Reading a minibinder's interface with a STAS domain protein

The binder covers a largely helical surface on a STAS domain-containing protein from Geobacteraceae, where leucines and other nonpolar side chains lie among polar and charged ones. It is a 78-residue minibinder that lays two helices across this surface. All structures and binding outcomes here are computer predictions, not measurements.

Target sequence: MGKKVFVNKANITLEGPLTVERAKELHLLLVERLDGMPEQAGGAAIDLCRVDDIDACGCQLLALFLENLKRRGAAPMLTAAPAAVRERIVTLGFGELLALQPEP

Starting binder: METKKEKLKEILEEQIESFKRLSEIIVELYEELKEKAKKKGDEEVDEKLETLESFLTTLYDIYKKVVKPFEEKIEEAE

Structure prediction before any mutation:
Amino acid sequence: MGKKVFVNKANITLEGPLTVERAKELHLLLVERLDGMPEQAGGAAIDLCRVDDIDACGCQLLALFLENLKRRGAAPMLTAAPAAVRERIVTLGFGELLALQPEP
Amino acid sequence: METKKEKLKEILEEQIESFKRLSEIIVELYEELKEKAKKKGDEEVDEKLETLESFLTTLYDIYKKVVKPFEEKIEEAE
């Protein structure tokens, strides 16, 4: 698999439930995306607009991915999370870790 | 109405179960790819192995950052 894919931004779009039932599928997807990501990708956005559910497993998986993006020099962030998903992330204790802190 | 302690315990149980399941999945994927790497010479497999090793380390760090505070809050709630 080529590692020379150039992207002005690292956009990763997730859809459907981010839950334990899909954990293996989601891990494989994220490993593939990390392997293909150049250090000069700039901002890394994980788009959640099509996500309809999340549990603690999904939160841990997202945090895992964000941290590994940071290690590769990206500036990762979660974008477009539906209100219900954002509320669940905060309730599960991941608001700060996933950078869902209120903007100034 | 649930007590604060009962709610915190439910969240903690969900997070612990999720941590266990994710750890199992990462190890399973690592072992599967490690078996493929015995065929030699596949650089893409080696990169994926490194990524999975990083995932496991990071998951433990996440556990400490998120799960430990819930354990402390439960003890404060008696």

Each design makes several substitutions in the binder and is compared with the running best, initially the starting sequence.

Is it true that S18L+T51S+K65Y would leave binding unaffected? No, predicted binding drops sharply. In the binder's first helix, Ser18 sits against target Ala56 and Cys57. In the second, Thr51 touches target Val31 and hydrogen-bonds to Asp35 and Arg72, while Lys65 only grazes target Leu97. The variant has no reliable pose, so crowding by the larger leucine is only a guess.

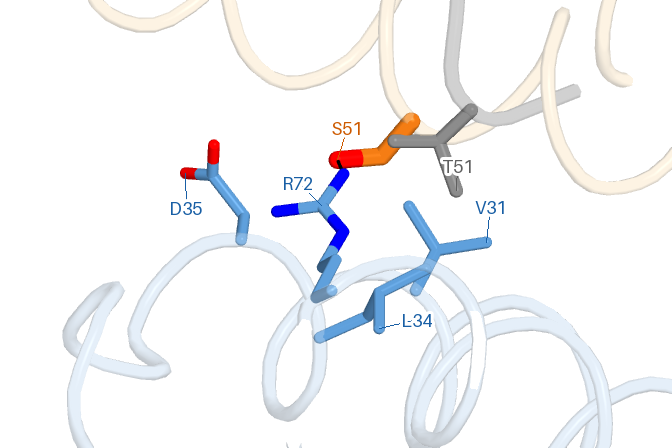
T51S beside target Val31, Leu34, Asp35 and Arg72, with the old side chain gray, the new one orange and target residues blue. In every panel, a dashed line is a polar contact in that particular model; the text counts only contacts that most of the models share.

Is the S18R+K65V+V66D variant predicted to bind more strongly? No, it appears to bind far more weakly. Its placement is again uncertain. Arginine is much longer than the serine it replaces, and aspartate puts a charge where binder Val66 meets the nonpolar Phe94 and Leu97 of the target. Either could be costly.

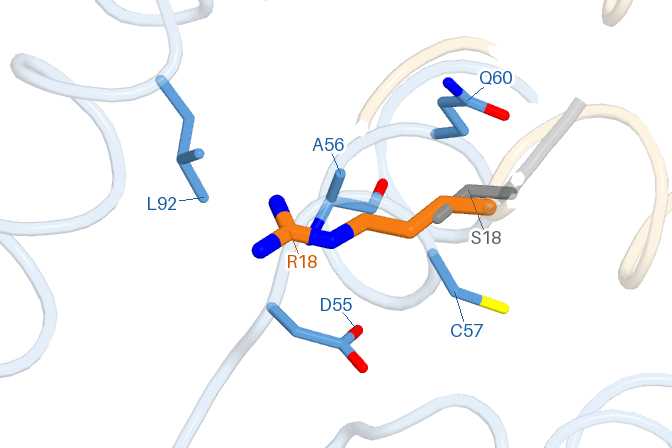
S18R, laid onto the earlier design's pose, near target Asp55, Ala56, Cys57, Gln60 and Leu92.

Does the F19M+L22R+F55Y variant lose affinity? Yes, the predicted loss is large, and no dependable pose emerges. Binder Phe19 bonds to target Gln60 through its backbone, which methionine could also do. Binder Leu22 nestles among target His27, Cys57, Gln60 and Leu61, and binder Phe55 among His27, Val31, Leu34, Leu64 and Asn68. A charge or a hydroxyl may be hard to bury in these places.

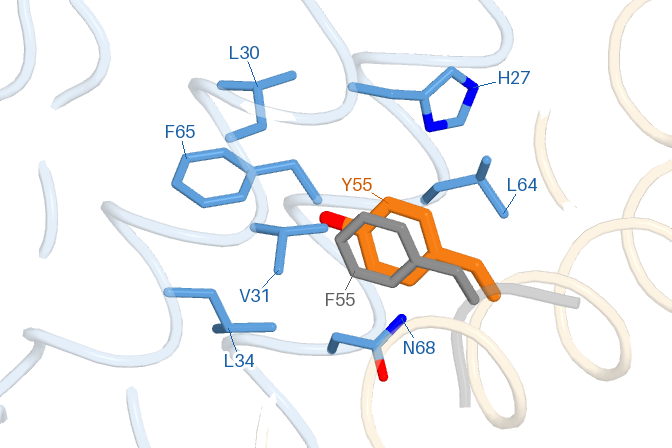
F55Y among target His27, Leu30, Val31, Leu34, Leu64, Phe65 and Asn68.

Does the S18I+E32Y+V66H variant bind more tightly than the running best? No, less tightly in the prediction. Binder Ile18 still touches target Ala56 and Cys57 but lacks serine's hydrogen bond to the Cys57 backbone, and nearby binder Glu14 loses its bond to the Ala56 backbone. Tyrosine at 32 gives up a salt bridge to target Lys24, and histidine at 66 trades target Leu97 for Gly93. The cost may be shared.

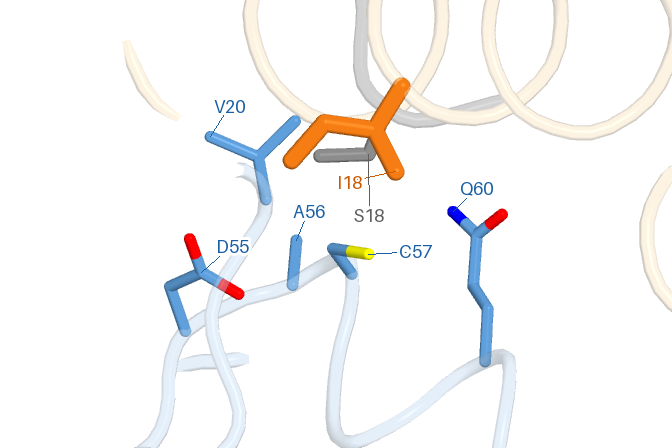
S18I beside target Val20, Asp55, Ala56, Cys57 and Gln60.

Would K7I+Q15N+S18A hurt how this binder sticks? No, it is predicted to help, and this becomes the running best. Binder Ala18 keeps contact with target Ala56 and Cys57 without serine's hydrogen bond, suggesting that fit matters more than that bond. Binder Asn15 gives up glutamine's bond to the target Leu92 backbone but adds a side-chain bond to Gln60. Position 7 makes no steady contact either way.

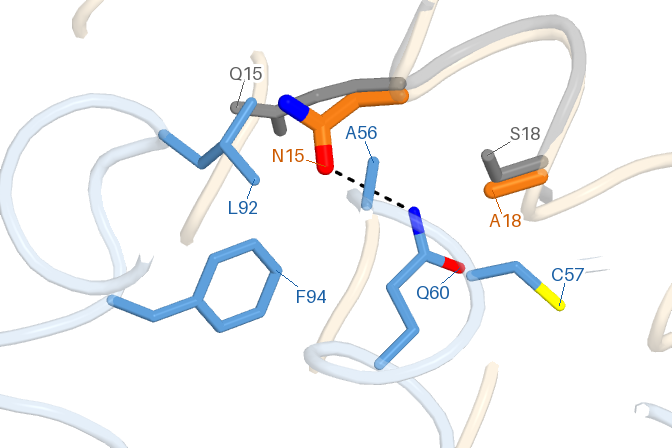
Q15N and S18A near target Ala56, Cys57, Gln60, Leu92 and Phe94.

Does F19D+L52R+T58V give better affinity than the running best has? No, predicted affinity is about equal, so the substitutions are not kept. Binder Asp19 preserves the backbone bond to target Gln60, and Arg52 reaches target Asp35 for a salt bridge. Valine at 58 still rests on target Leu64 and Glu67 but cannot make threonine's hydrogen bond to Arg71. Gains and losses may cancel, or all may be small.

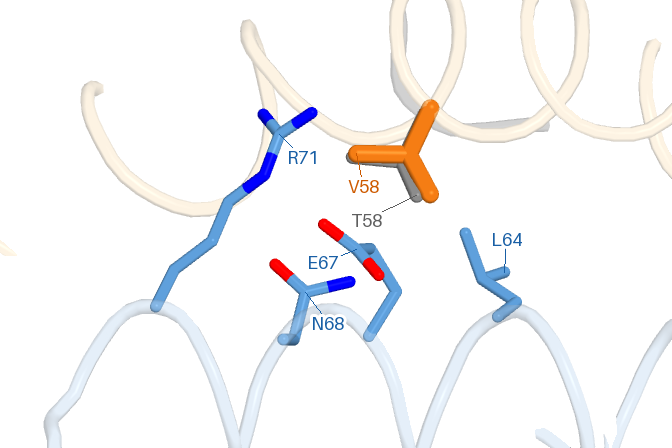
T58V beside target Leu64, Glu67, Asn68 and Arg71.

Is it true that R21V+K48R+T58A would leave binding unaffected? Yes, essentially unaffected in the model, and the running best stands. Binder Val21 touches target Val20 as arginine did, and Ala58 stays against target Leu64 and Glu67 while losing Arg71. Where binder Lys48 hardly reached the target, arginine forms salt bridges with its Glu32 and Asp35. Such pairs may be worth little because they compete with water.

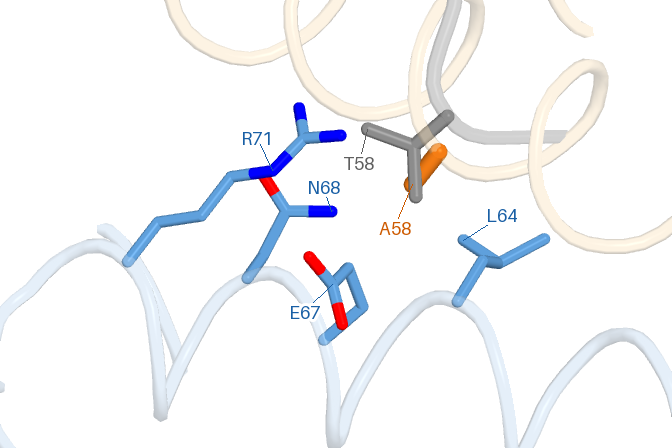
T58A beside target Leu64, Glu67, Asn68 and Arg71.

Is the L22V+I62L+F70M variant predicted to bind more strongly? No, it appears comparable and is set aside. The shorter binder Val22 loses target Gln60 but keeps Cys57 and Leu61. Leucine at 62 lets go of target Leu64 and reaches Gln60, Phe94 and Leu97, while methionine at 70 largely withdraws from target Leu92 and Gly93. These positions seem to tolerate some nonpolar reshaping.

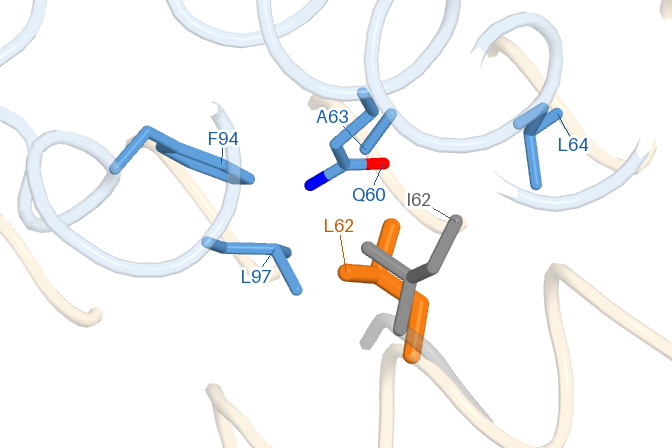
I62L among target Gln60, Ala63, Leu64, Phe94 and Leu97.

Does the A18I+L22R+F55L variant lose affinity? Yes, a great deal of predicted affinity is lost. Binder Ile18 extends to target Gln60, and binder Glu14 again loses its backbone partner. Arginine at 22 finds hydrogen bonds to target His27, Gln60 and the Cys57 backbone but leaves Leu61. Leucine at 55 keeps only target Leu64 from the ring's broad footprint. The new polar bonds probably cannot repay the disturbed packing.

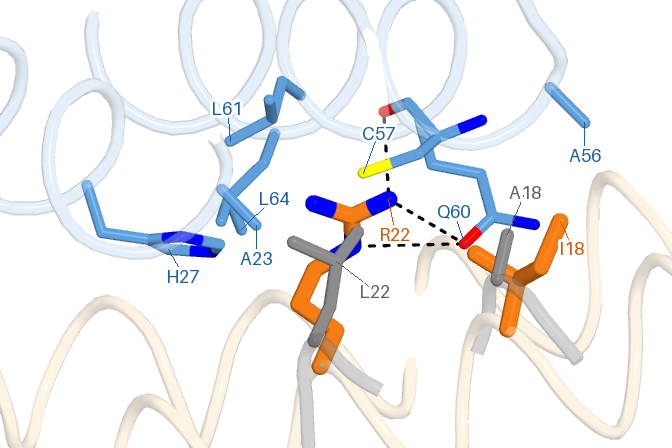
L22R and A18I near target Ala23, His27, Ala56, Cys57, Gln60, Leu61 and Leu64.

Does the L52V+F55H+F70L variant bind more tightly than the running best? Yes, more tightly by prediction, and it takes over. Binder His55 keeps a ring against target Leu64 and hydrogen-bonds to His27 and Asn68, though it loses Val31 and Leu34. Binder Val52 now covers target Val31, which leucine did not, perhaps compensating. Leucine at 70 has no steady contact, so phenylalanine's hold on target Leu92 and Gly93 looks dispensable.

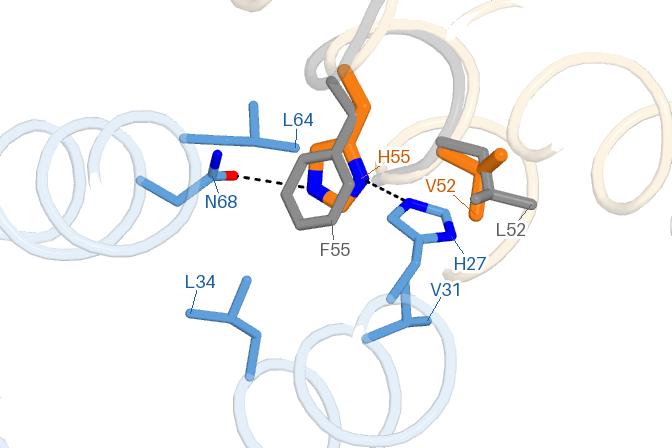
F55H and L52V near target His27, Val31, Leu34, Leu64 and Asn68.

Would I11V+K40T+T58A hurt how this binder sticks? No, the model suggests no real effect, and nothing is carried forward. Binder Val11 keeps target Leu92 but loses Thr91, and loop position 40 has no steady contact with either side chain. Alanine at 58 drops the hydrogen bond to target Arg71 and only brushes Leu64 and Glu67, further suggesting that threonine contributes little.

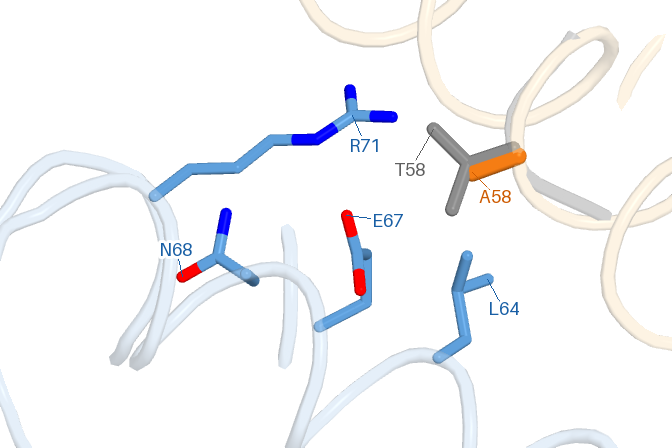
T58A near target Leu64, Glu67, Asn68 and Arg71.

Does I11A+R21V+I62V give better affinity than the running best has? No, computed affinity is about equal, so the running best remains. All three side chains shrink, yet each keeps a partner on the target: Leu92 for position 11, Val20 for 21 and Ala63 for 62. The lost contacts with target Thr91 and Leu64 appear affordable.

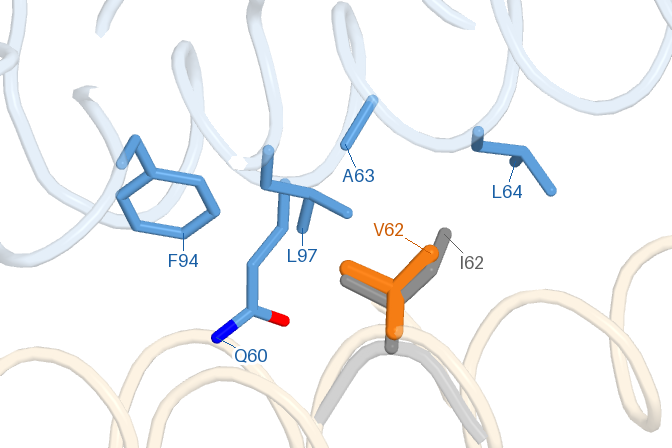
I62V near target Gln60, Ala63, Leu64, Phe94 and Leu97.

Is it true that S54G+H55F+D61K would leave binding unaffected? No, predicted binding rises, making this the running best. The restored binder Phe55 exchanges histidine's hydrogen bonds for packing against target His27, Val31, Leu34, Leu64 and Phe65. Binder Lys61 forms a salt bridge with target Glu67, which aspartate would tend to repel. Position 54 only skims target Asn68 and Arg71, before and after. Since both directions of the swap at 55 accompany gains, the companion substitutions probably matter.

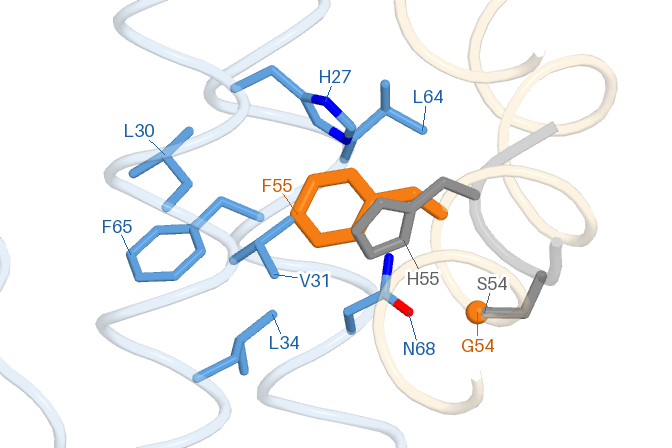
H55F and S54G near target His27, Leu30, Val31, Leu34, Leu64, Phe65 and Asn68.

Is the K48R+T57E+T58A variant predicted to bind more strongly? No, it appears comparable and is not adopted. Arginine at 48 moves a salt bridge from target Glu32 to Asp35, and glutamate at 57 turns a hydrogen bond with target Arg71 into a salt bridge. Binder Ala58 keeps target Glu67 but loses Asn68 and Arg71. These polar pairings seem largely interchangeable.

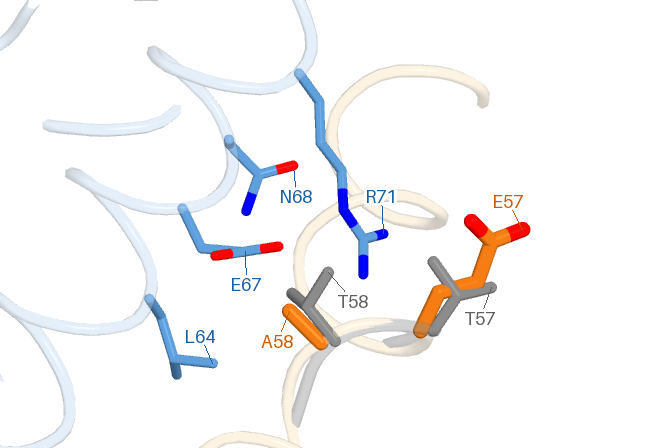
T58A and T57E beside target Leu64, Glu67, Asn68 and Arg71.

Does the A18V+E47R+L59Y variant lose affinity? Yes, predicted affinity falls. Binder Arg47 gains a salt bridge to target Asp35, and Tyr59 adds a hydrogen bond to target Gln60 while staying on Leu64. However, binder Val18 also reaches Gln60, binder Glu14 loses its bond to the target Ala56 backbone, and binder Phe55 loses target Phe65. Extra bulk at 18 or 59 may be nudging the binder out of place.

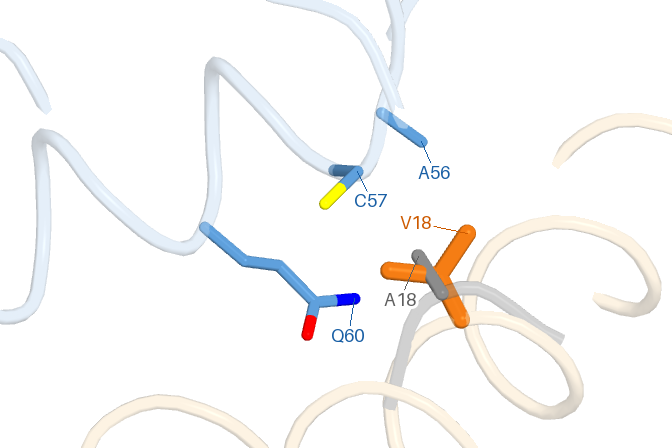
A18V against target Ala56, Cys57 and Gln60.

Does the E47T+T51S+T58A variant bind more tightly than the running best? No, it is modelled as binding about as tightly and is not kept. Binder Thr47 picks up a hydrogen bond to target Asp35. Binder Ser51 loses that partner and Val31 but holds target Leu34 and Arg72, and Ala58 again retains only target Glu67. Serine is tolerated at 51 here, which casts suspicion on its companions in the first design.

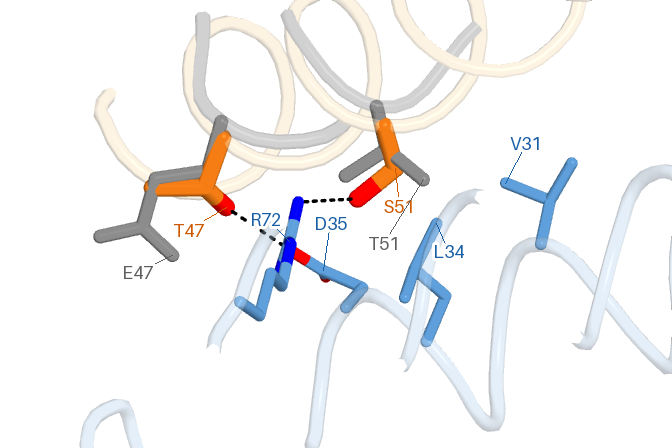
T51S and E47T beside target Val31, Leu34, Asp35 and Arg72.

The best design overall combines K7I+Q15N+S18A+L52V+S54G+D61K+F70L, with position 55 back at phenylalanine. It is predicted to bind far better than the start, with a confidently modelled interface.

Final binder: METKKEILKEILEENIEAFKRLSEIIVELYEELKEKAKKKGDEEVDEKLETVEGFLTTLYKIYKKVVKPLEEKIEEAE

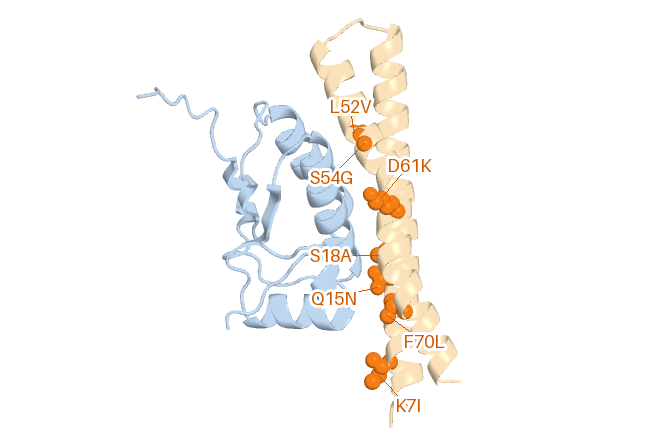
The whole final complex, with the target pale blue, the binder pale orange and side chains that differ from the start as orange spheres.

No substitution was tested alone, so what this target wants is inferred from patterns. On the binder's first helix, the predictions favor a very small residue at 18, such as alanine, against target Ala56 and Cys57, with Asn15 bonding to target Gln60. Leucine or valine suits position 22, over target Cys57 and Leu61. On the second helix they favor phenylalanine or histidine at 55 beside target His27 and Leu64, valine at 52 on target Val31, nonpolar side chains at 62 and 66, and lysine at 61 opposite target Glu67.

Binder positions 11, 21 and 58 accept smaller side chains, and extra salt bridges to target Asp35 bring no evident gain. The predictions argue most consistently against anything larger than serine at 18 and against arginine at 22. Tyrosine or leucine at 55 and aspartate or histidine at 66 also warrant caution, though each appears only alongside other suspect substitutions.